A phenylalanine set beside a tyrosine is the most distinctive feature of this largely helical site on MobC, a plasmid mobilization relaxosome protein from Gardnerella. The binder is a 64-residue, three-helix miniprotein. Every structure described here, and every gain, loss or tie, is a computed estimate rather than a measurement.

Target sequence: MSWNENRQRRIRKEIAFSPEEWSKAQTLYAHAVTCDAIYRSYTCFARVLLTRGVVKVTRVEPLTNPEPIARELMKIGVNINQIAHWANENKTITSEQVLQVCDLMSQVQATLEMFYRDALLTRAQTVK

Starting binder: MKEFKPDFDDYKKKALGAKDVEAVKKVVKEFLYDQLDRFNEFFPDSPAAKKLAKELIKFSDALD

Backbone model:
């Protein structure tokens, strides 16, 4: 894996701030990084603000109730364990059983993606 | 920054190549921990996300 996205950035500009201007900038950055990890450095935050004119800030606290999602994850886990138990008793695992396990793993990812998409939607709705 | 979703095709290929139930369980645990690591990176301070992460940990432990 590569962290190469920043190798294309060659242009540097310095900005002078008054103490008051700097205090305001730091306050906005601190808020932004607290609410959305995409702004994990001041340079990232500043670049987004300068190139887009607005920073979308979303609270990390999700609005999504996690309990239905937690129940679905538990159900998926029970189903995989049942397949594993059957395979252990028969001392083999069939191609059909492996495909069932793969489908259940896919369901775990889809279930977590529901939570992620809700959180992403909440981030998009919080705009300066 | 890592993508939210692991490369599921890689885990599917590993599971289809597994020779016994213990190898399948190992692949499932590897997938769950990979997803958990990514989930925690995206939601480090979310109480709701922490509840979901606990379910993944319980699931992984149940496979032992």
């Amino acid at each position: 894996m590569s962290w190469n996205e920043n190798r294309q950035r060659r242009i540097r500009k310095e900005i002078a701030f008054s103490p008051e201007e700097w205090s305001k900038a730091q306050t906005l950055y601190a808020h932004a990084v607290t609410c959305d990890a995409i702004y994990r450095s001041y340079t990232c935050f500043a670049r987004v603000l300068l190139t887009r004119g607005v920073v979308k800030v979303t609270r990390v606290e999700p609005l999504t109730n996690p309990e239905p999602i937690a129940r679905e994850l538990m159900k998926i886990g029970v189903n995989i364990n049942q397949i594993a138990h059957w395979a252990n008793e028969n001392k083999t695992i069939t191609s059909e059983q492996v495909l069932q396990v793969c489908d259940l793993m896919s369901q775990v990812q889809a279930t977590l993606e529901m939570f992620y998409r809700d959180a992403l939607l909440t981030r998009a709705q919080t705009v300066k | 920054m890592k993508e939210f979703k692991p490369d599921f095709d890689d885990y599917k290929k590993k599971a289809l190549g597994a020779k016994d139930v213990e190898a399948v369980k190992k692949v499932v645990k590897e997938f769950l921990y990979d997803q958990l690591d990514r989930f925690n990176e995206f939601f480090p301070d979310s109480p709701a996300a922490k509840k979901l992460a606990k379910e993944l940990i319980k699931f992984s432990d149940a496979l032992d």

Each round edits the incumbent, the best binder so far. Edited residues always belong to the binder, and the residues they touch to the target.

The first round puts lysine in place of Leu16, which packs from the first helix against Val98 and Leu99. Against the incumbent, it likely loses on binding. No reliable pose emerges, plausibly because a charge suits these hydrophobic neighbours poorly.

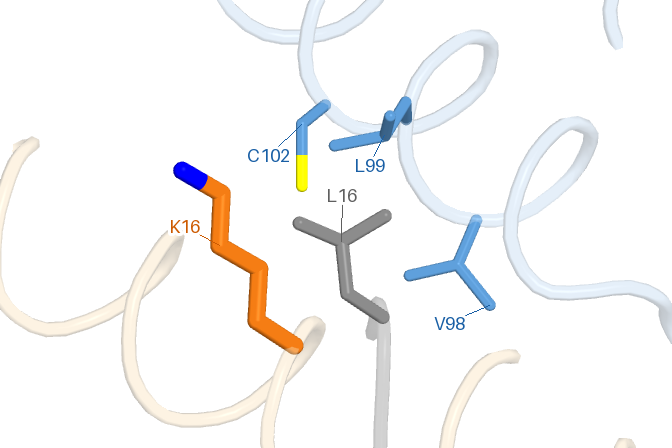
Lysine in place of Leu16 near Val98, Leu99 and Cys102, with the old side chain gray, the new orange and target residues blue, as in all close-ups. Each close-up shows one of several predicted models, with close polar atoms joined by dashes; some don't hold up in repeat predictions, and the text doesn't count them.

The second round combines aspartate in place of Lys5, leucine in place of Phe8 and isoleucine in place of Val28. Lys5 touches Gln109 and forms a salt bridge with Glu113, Phe8 covers Cys102, Met105 and Ser106, and Val28 meets Met105. Predicted affinity falls sharply, and the pose is uncertain. Aspartate may repel Glu113, but the edits cannot be separated.

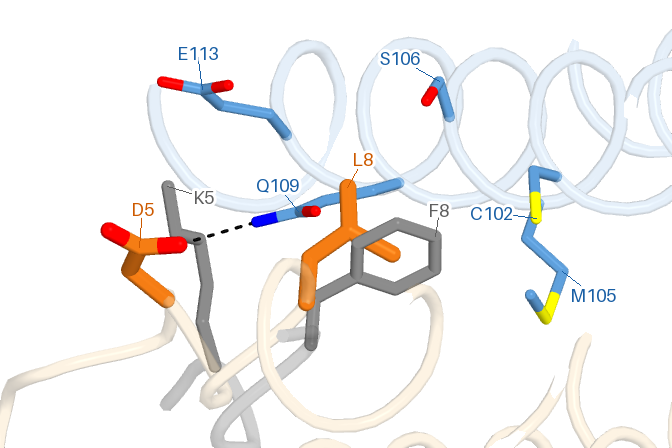
Leucine in place of Phe8 and aspartate in place of Lys5, near the target's Met105 and Glu113.

Tyrosine in place of Lys12, which rests on Cys102, likely makes a much poorer binder. The complex cannot be modelled with confidence; perhaps a rigid ring does not fit where a flexible chain does.

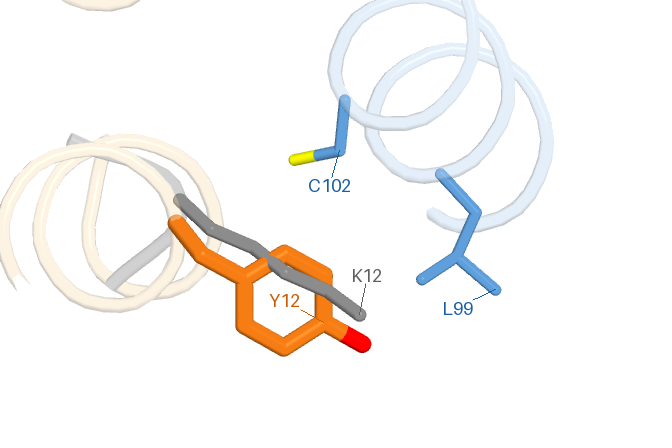
Tyrosine in place of Lys12, beside the target's Leu99 and Cys102.

Next come isoleucine in place of Lys5, the partner of Gln109 and Glu113; asparagine in place of Glu55, which lies on Ala70 and Leu73; and glycine in place of Leu63, which grazes Ile80 and Asn81. This form is predicted to grip far less tightly. Without a dependable pose, the cause remains open.

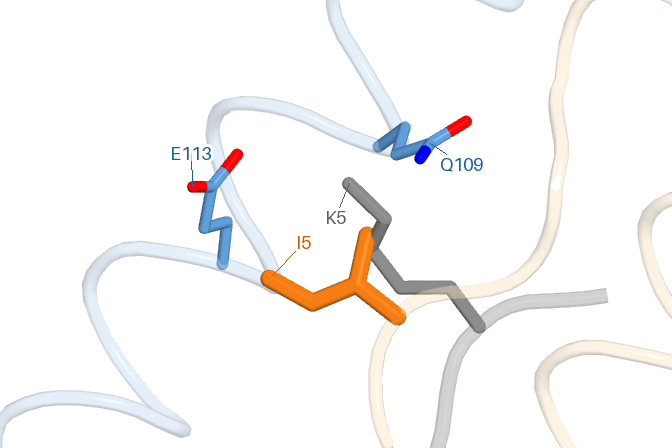
Isoleucine in place of Lys5, near the target's Gln109 and Glu113.

Phenylalanine in place of Ala48, which sits in the third helix against Pro66 and Phe115, probably brings a large loss in affinity. No convincing pose is found, suggesting too little room for a ring.

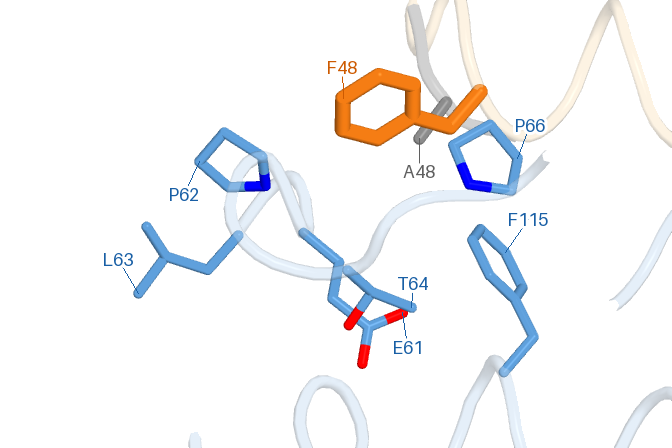
Phenylalanine in place of Ala48, near the target's Pro66 and Phe115.

The sixth round tries leucine in place of Phe8, leucine in place of Ala62 and asparagine in place of Asp64. Phe8 covers Cys102, Met105 and Ser106, Ala62 brushes Asn81, and Asp64 has no lasting partner. Predicted affinity rises, making this the incumbent. Leu8 meets Met105, Ser106 and Gln109, Leu62 packs against Gly77 and Asn81, and Asn64 stays free. The binder's Lys12 also gains a hydrogen bond to Ser106. Better packing may explain the gain, though no edit can claim it alone.

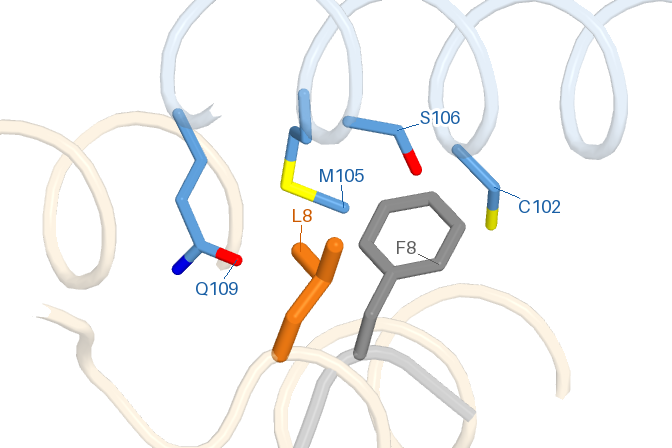
Leucine in place of Phe8, with the target's Cys102, Met105, Ser106 and Gln109.

Methionine in place of Phe59, which lies against Ile76, Gly77, Ile80 and Val108, likely beats the incumbent on binding and is carried forward. Met59 keeps those partners and adds Leu73, presumably because a flexible chain follows this hydrophobic surface better than a flat ring.

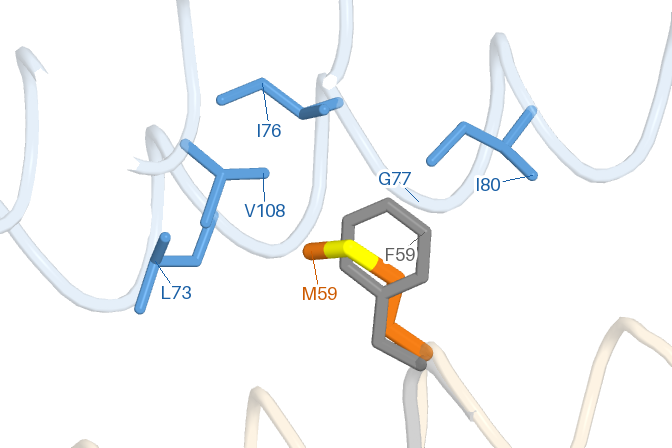
Methionine in place of Phe59, among the target's Leu73, Ile76, Gly77, Ile80 and Val108.

The eighth round has leucine in place of Phe4, phenylalanine in place of Leu52 and phenylalanine in place of Leu63. Phe4 touches Leu112 and Tyr116; Leu52 nestles among Pro66, Ile69, Ala70, Leu73 and Phe115; Leu63 meets Ile80. It would seem that affinity ends up much lower. Leu4 disengages, Phe63 adds Ala84, and Phe52 reaches Leu112 but loses Pro66, Ala70 and Phe115. The ring at 52 may fit its pocket badly.

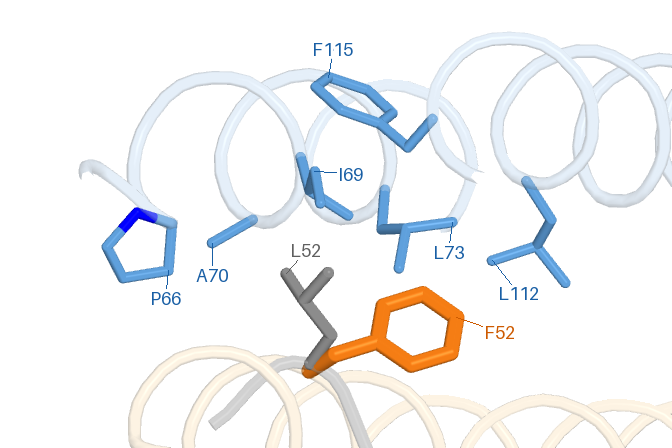
Phenylalanine in place of Leu52, near the target's Pro66, Ile69, Leu73 and Phe115.

Isoleucine in place of Met1, alanine in place of Tyr11 and alanine in place of Val24 alter residues that respectively skim Arg123, touch Met105, and pack against Ile93 and Val101. The result is likely a poorer binder. Ile1 remains peripheral and Ala11 keeps Met105, but Ala24 only grazes Ile93, so lost hydrophobic bulk may be responsible.

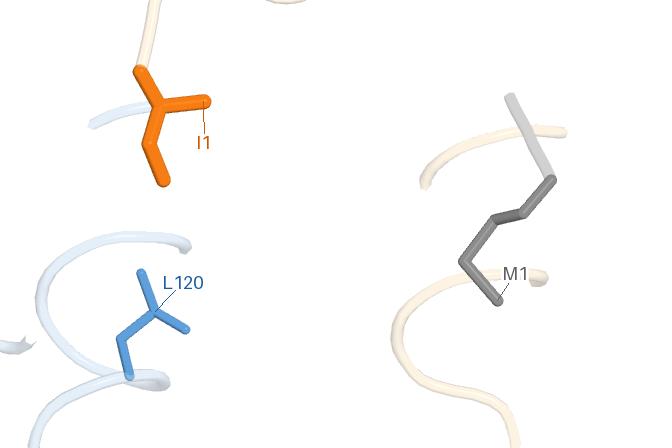
Isoleucine in place of Met1, overlaid near the target's Leu120.

The tenth round brings tryptophan in place of Leu16, now on Val98 and Cys102; tyrosine in place of Leu32, which brushes Val108; and alanine in place of Leu56, on Leu73 and Leu112. The modelled grip is far weaker. Trp16 meets Ser95, Val98 and Leu99, and Tyr32 settles on Val108, but Ala56 loses its partners, possibly leaving a cavity.

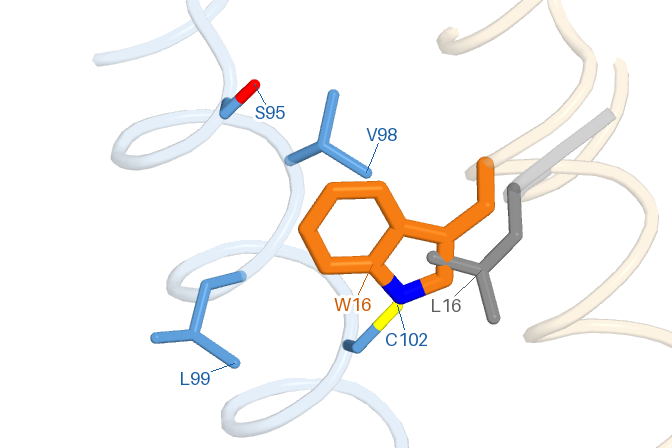
Tryptophan in place of Leu16, with the target's Ser95, Val98, Leu99 and Cys102.

Lysine in place of Asp20, at the fringe of Ile93, is joined by tyrosine in place of Leu32, near Val108, and threonine in place of Leu52, in the pocket beside Phe115. Together they probably cost a great deal of affinity. Lys20 stays marginal and Tyr32 packs against Ile80 and Val108, while Thr52 makes only glancing contacts. Threonine seems too short and polar for this pocket, although it is not tested alone.

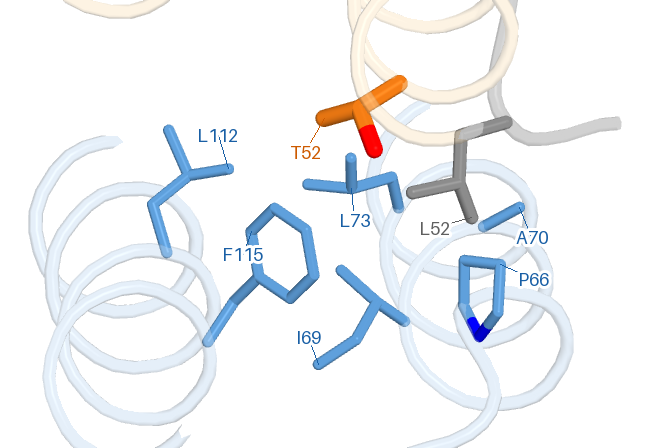
Threonine in place of Leu52, near the target's Leu73, Leu112 and Phe115.

The twelfth round uses proline in place of Phe4, serine in place of Lys5 and glutamate in place of Asp9. Phe4 touches Leu112 and Tyr116, Lys5 now only Gln109, and Asp9 nothing consistently. Predicted affinity is about level, and the incumbent stays. None of the new residues holds a contact, suggesting that this end of the binder contributes little.

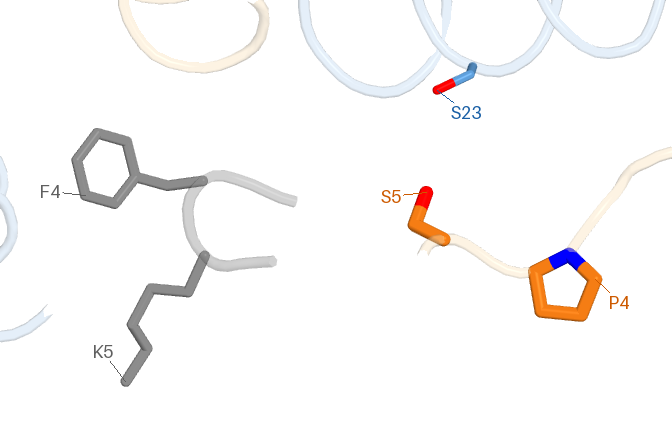
Proline in place of Phe4 and serine in place of Lys5, overlaid with the target's Ser23.

Phenylalanine in place of Leu63, which touches Ile80, now appears alone. It likely ties with the incumbent and is not kept. The ring adds Ala84, but contacts elsewhere both form and break. The eighth round's loss therefore probably stems from its other edits.

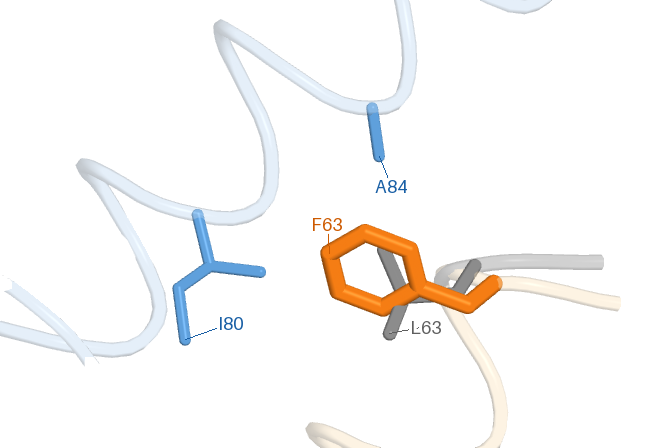
Phenylalanine in place of Leu63, overlaid beside the target's Ile80 and Ala84.

Arginine in place of Met1 accompanies asparagine in place of Lys51 and threonine in place of Leu56. Met1 skims Arg123, Lys51 lies on Pro66 and pairs with Glu67, and Leu56 meets Leu73 and Leu112. These edits appear to lower the computed affinity. Arg1 and Thr56 have no stable partners, and Asn51 merely brushes Ala70. The lost salt bridge and lost packing could both contribute.

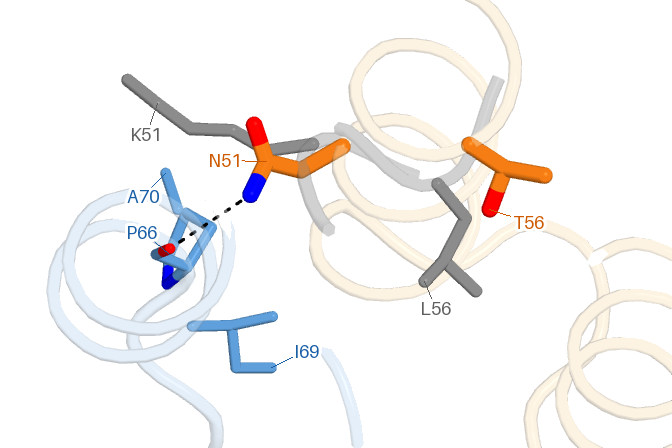
Asparagine in place of Lys51 and threonine in place of Leu56, overlaid near the target's Pro66, Ile69 and Ala70.

The fifteenth round combines tyrosine in place of Lys12, which touches Cys102 and hydrogen-bonds to Ser106; tyrosine in place of Glu22, at the edge of Asn88; and isoleucine in place of Val24, on Ile93 and Val101. This is likely a far poorer binder, with no trustworthy pose. Given the third round, Tyr12 may be explanation enough.

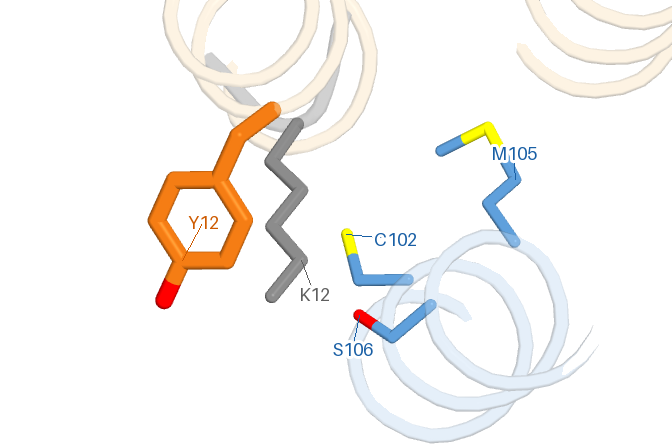
Tyrosine in place of Lys12, overlaid near the target's Cys102, Met105 and Ser106.

Isoleucine in place of Met1, arginine in place of Lys5 and methionine in place of Leu62 change residues that respectively skim Arg123, touch Gln109, and cover Gly77 and Asn81. This form is expected to grip less tightly. Ile1 is free, Arg5 and Met62 keep the same partners, and the binder's Met59 loses Ile80. These small shifts offer no clear explanation.

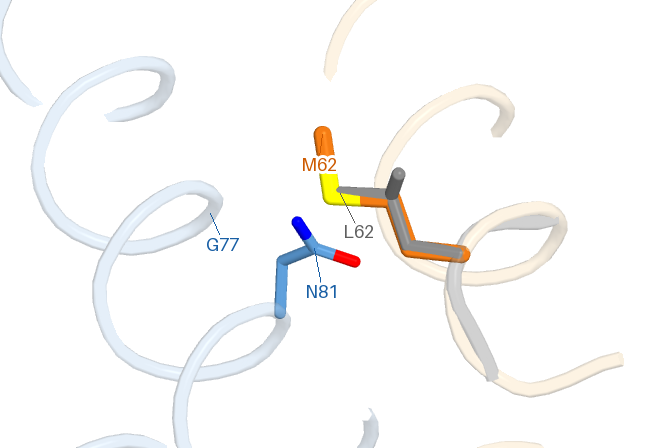
Methionine in place of Leu62, overlaid beside the target's Gly77 and Asn81.

The seventeenth round edits the second helix, with threonine in place of Val28, leucine in place of Phe39 and valine in place of Phe42. Val28 touches Met105, Phe39 meets Leu112 and Phe115, and Phe42 now meets Arg123. There is probably a gain in affinity, and this becomes the incumbent. Thr28 adds Val101, Val42 rests on Tyr116, and Leu39 packs against Phe115 and Tyr116, with a backbone hydrogen bond to the latter. Smaller side chains may seat the helix more closely, but the credit is shared.

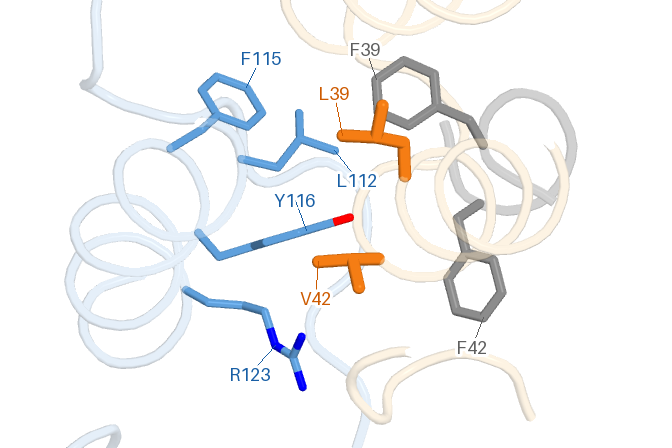
Leucine in place of Phe39 and valine in place of Phe42, near the target's Phe115 and Tyr116.

Asparagine in place of Val24 comes with leucine in place of Lys51 and glutamine in place of Asn64. Val24 rests on Ile93, Lys51 lies along Pro66 and Ala70 while pairing with Glu67, and Asn64 grazes Asn88. Predicted affinity drops steeply, and no pose is secure. Making a hydrophobic contact polar and removing a salt bridge are both plausible causes.

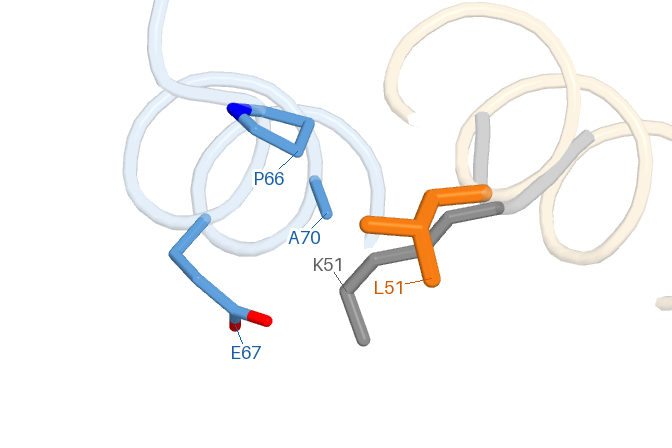
Leucine in place of Lys51, overlaid near the target's Pro66, Glu67 and Ala70.

The best design is thus that of the seventeenth round, predicted to bind far better than the start, through a confidently modelled interface. It carries Leu8, Thr28, Leu39, Val42, Met59, Leu62 and Asn64.

Final binder: MKEFKPDLDDYKKKALGAKDVEAVKKVTKEFLYDQLDRLNEVFPDSPAAKKLAKELIKMSDLLN

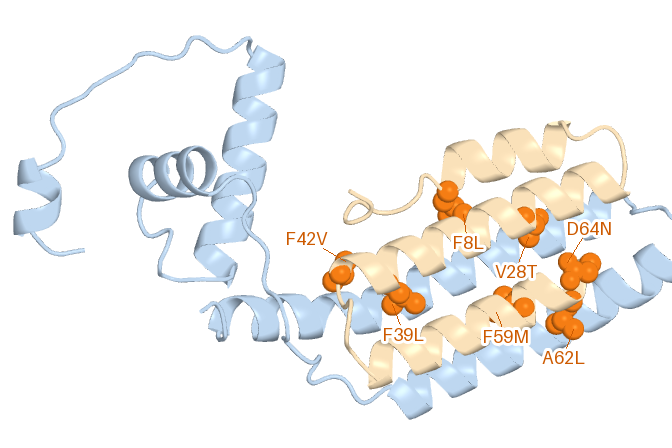
The final complex, with the target pale blue, the binder pale orange and side chains that differ from the start as orange spheres.

For this target, the predictions favor well-fitted aliphatic side chains over added bulk. The binder's third helix appears to carry much of the interface, with a small residue at 48 against Pro66 and Phe115, leucines at 52 and 56 around Leu73, methionine at 59 between Leu73 and Ile80, and leucine at 62 over Gly77. Leucine at 39 and valine at 42 suit the Phe115 and Tyr116 pair, while Leu16 and Val24 cover the target's Val98 and Ile93. Lysines are favored at 12, toward Ser106, and at 51, toward Glu67.

Single edits argue against a charge at 16 and against the aromatic rings tried at 12 and 48. Combined edits argue, less firmly, against changing the size of 52 and against small or polar residues at 24 and 56. Positions 4 and 63 appear more tolerant, though the edits tried there bring no predicted gain.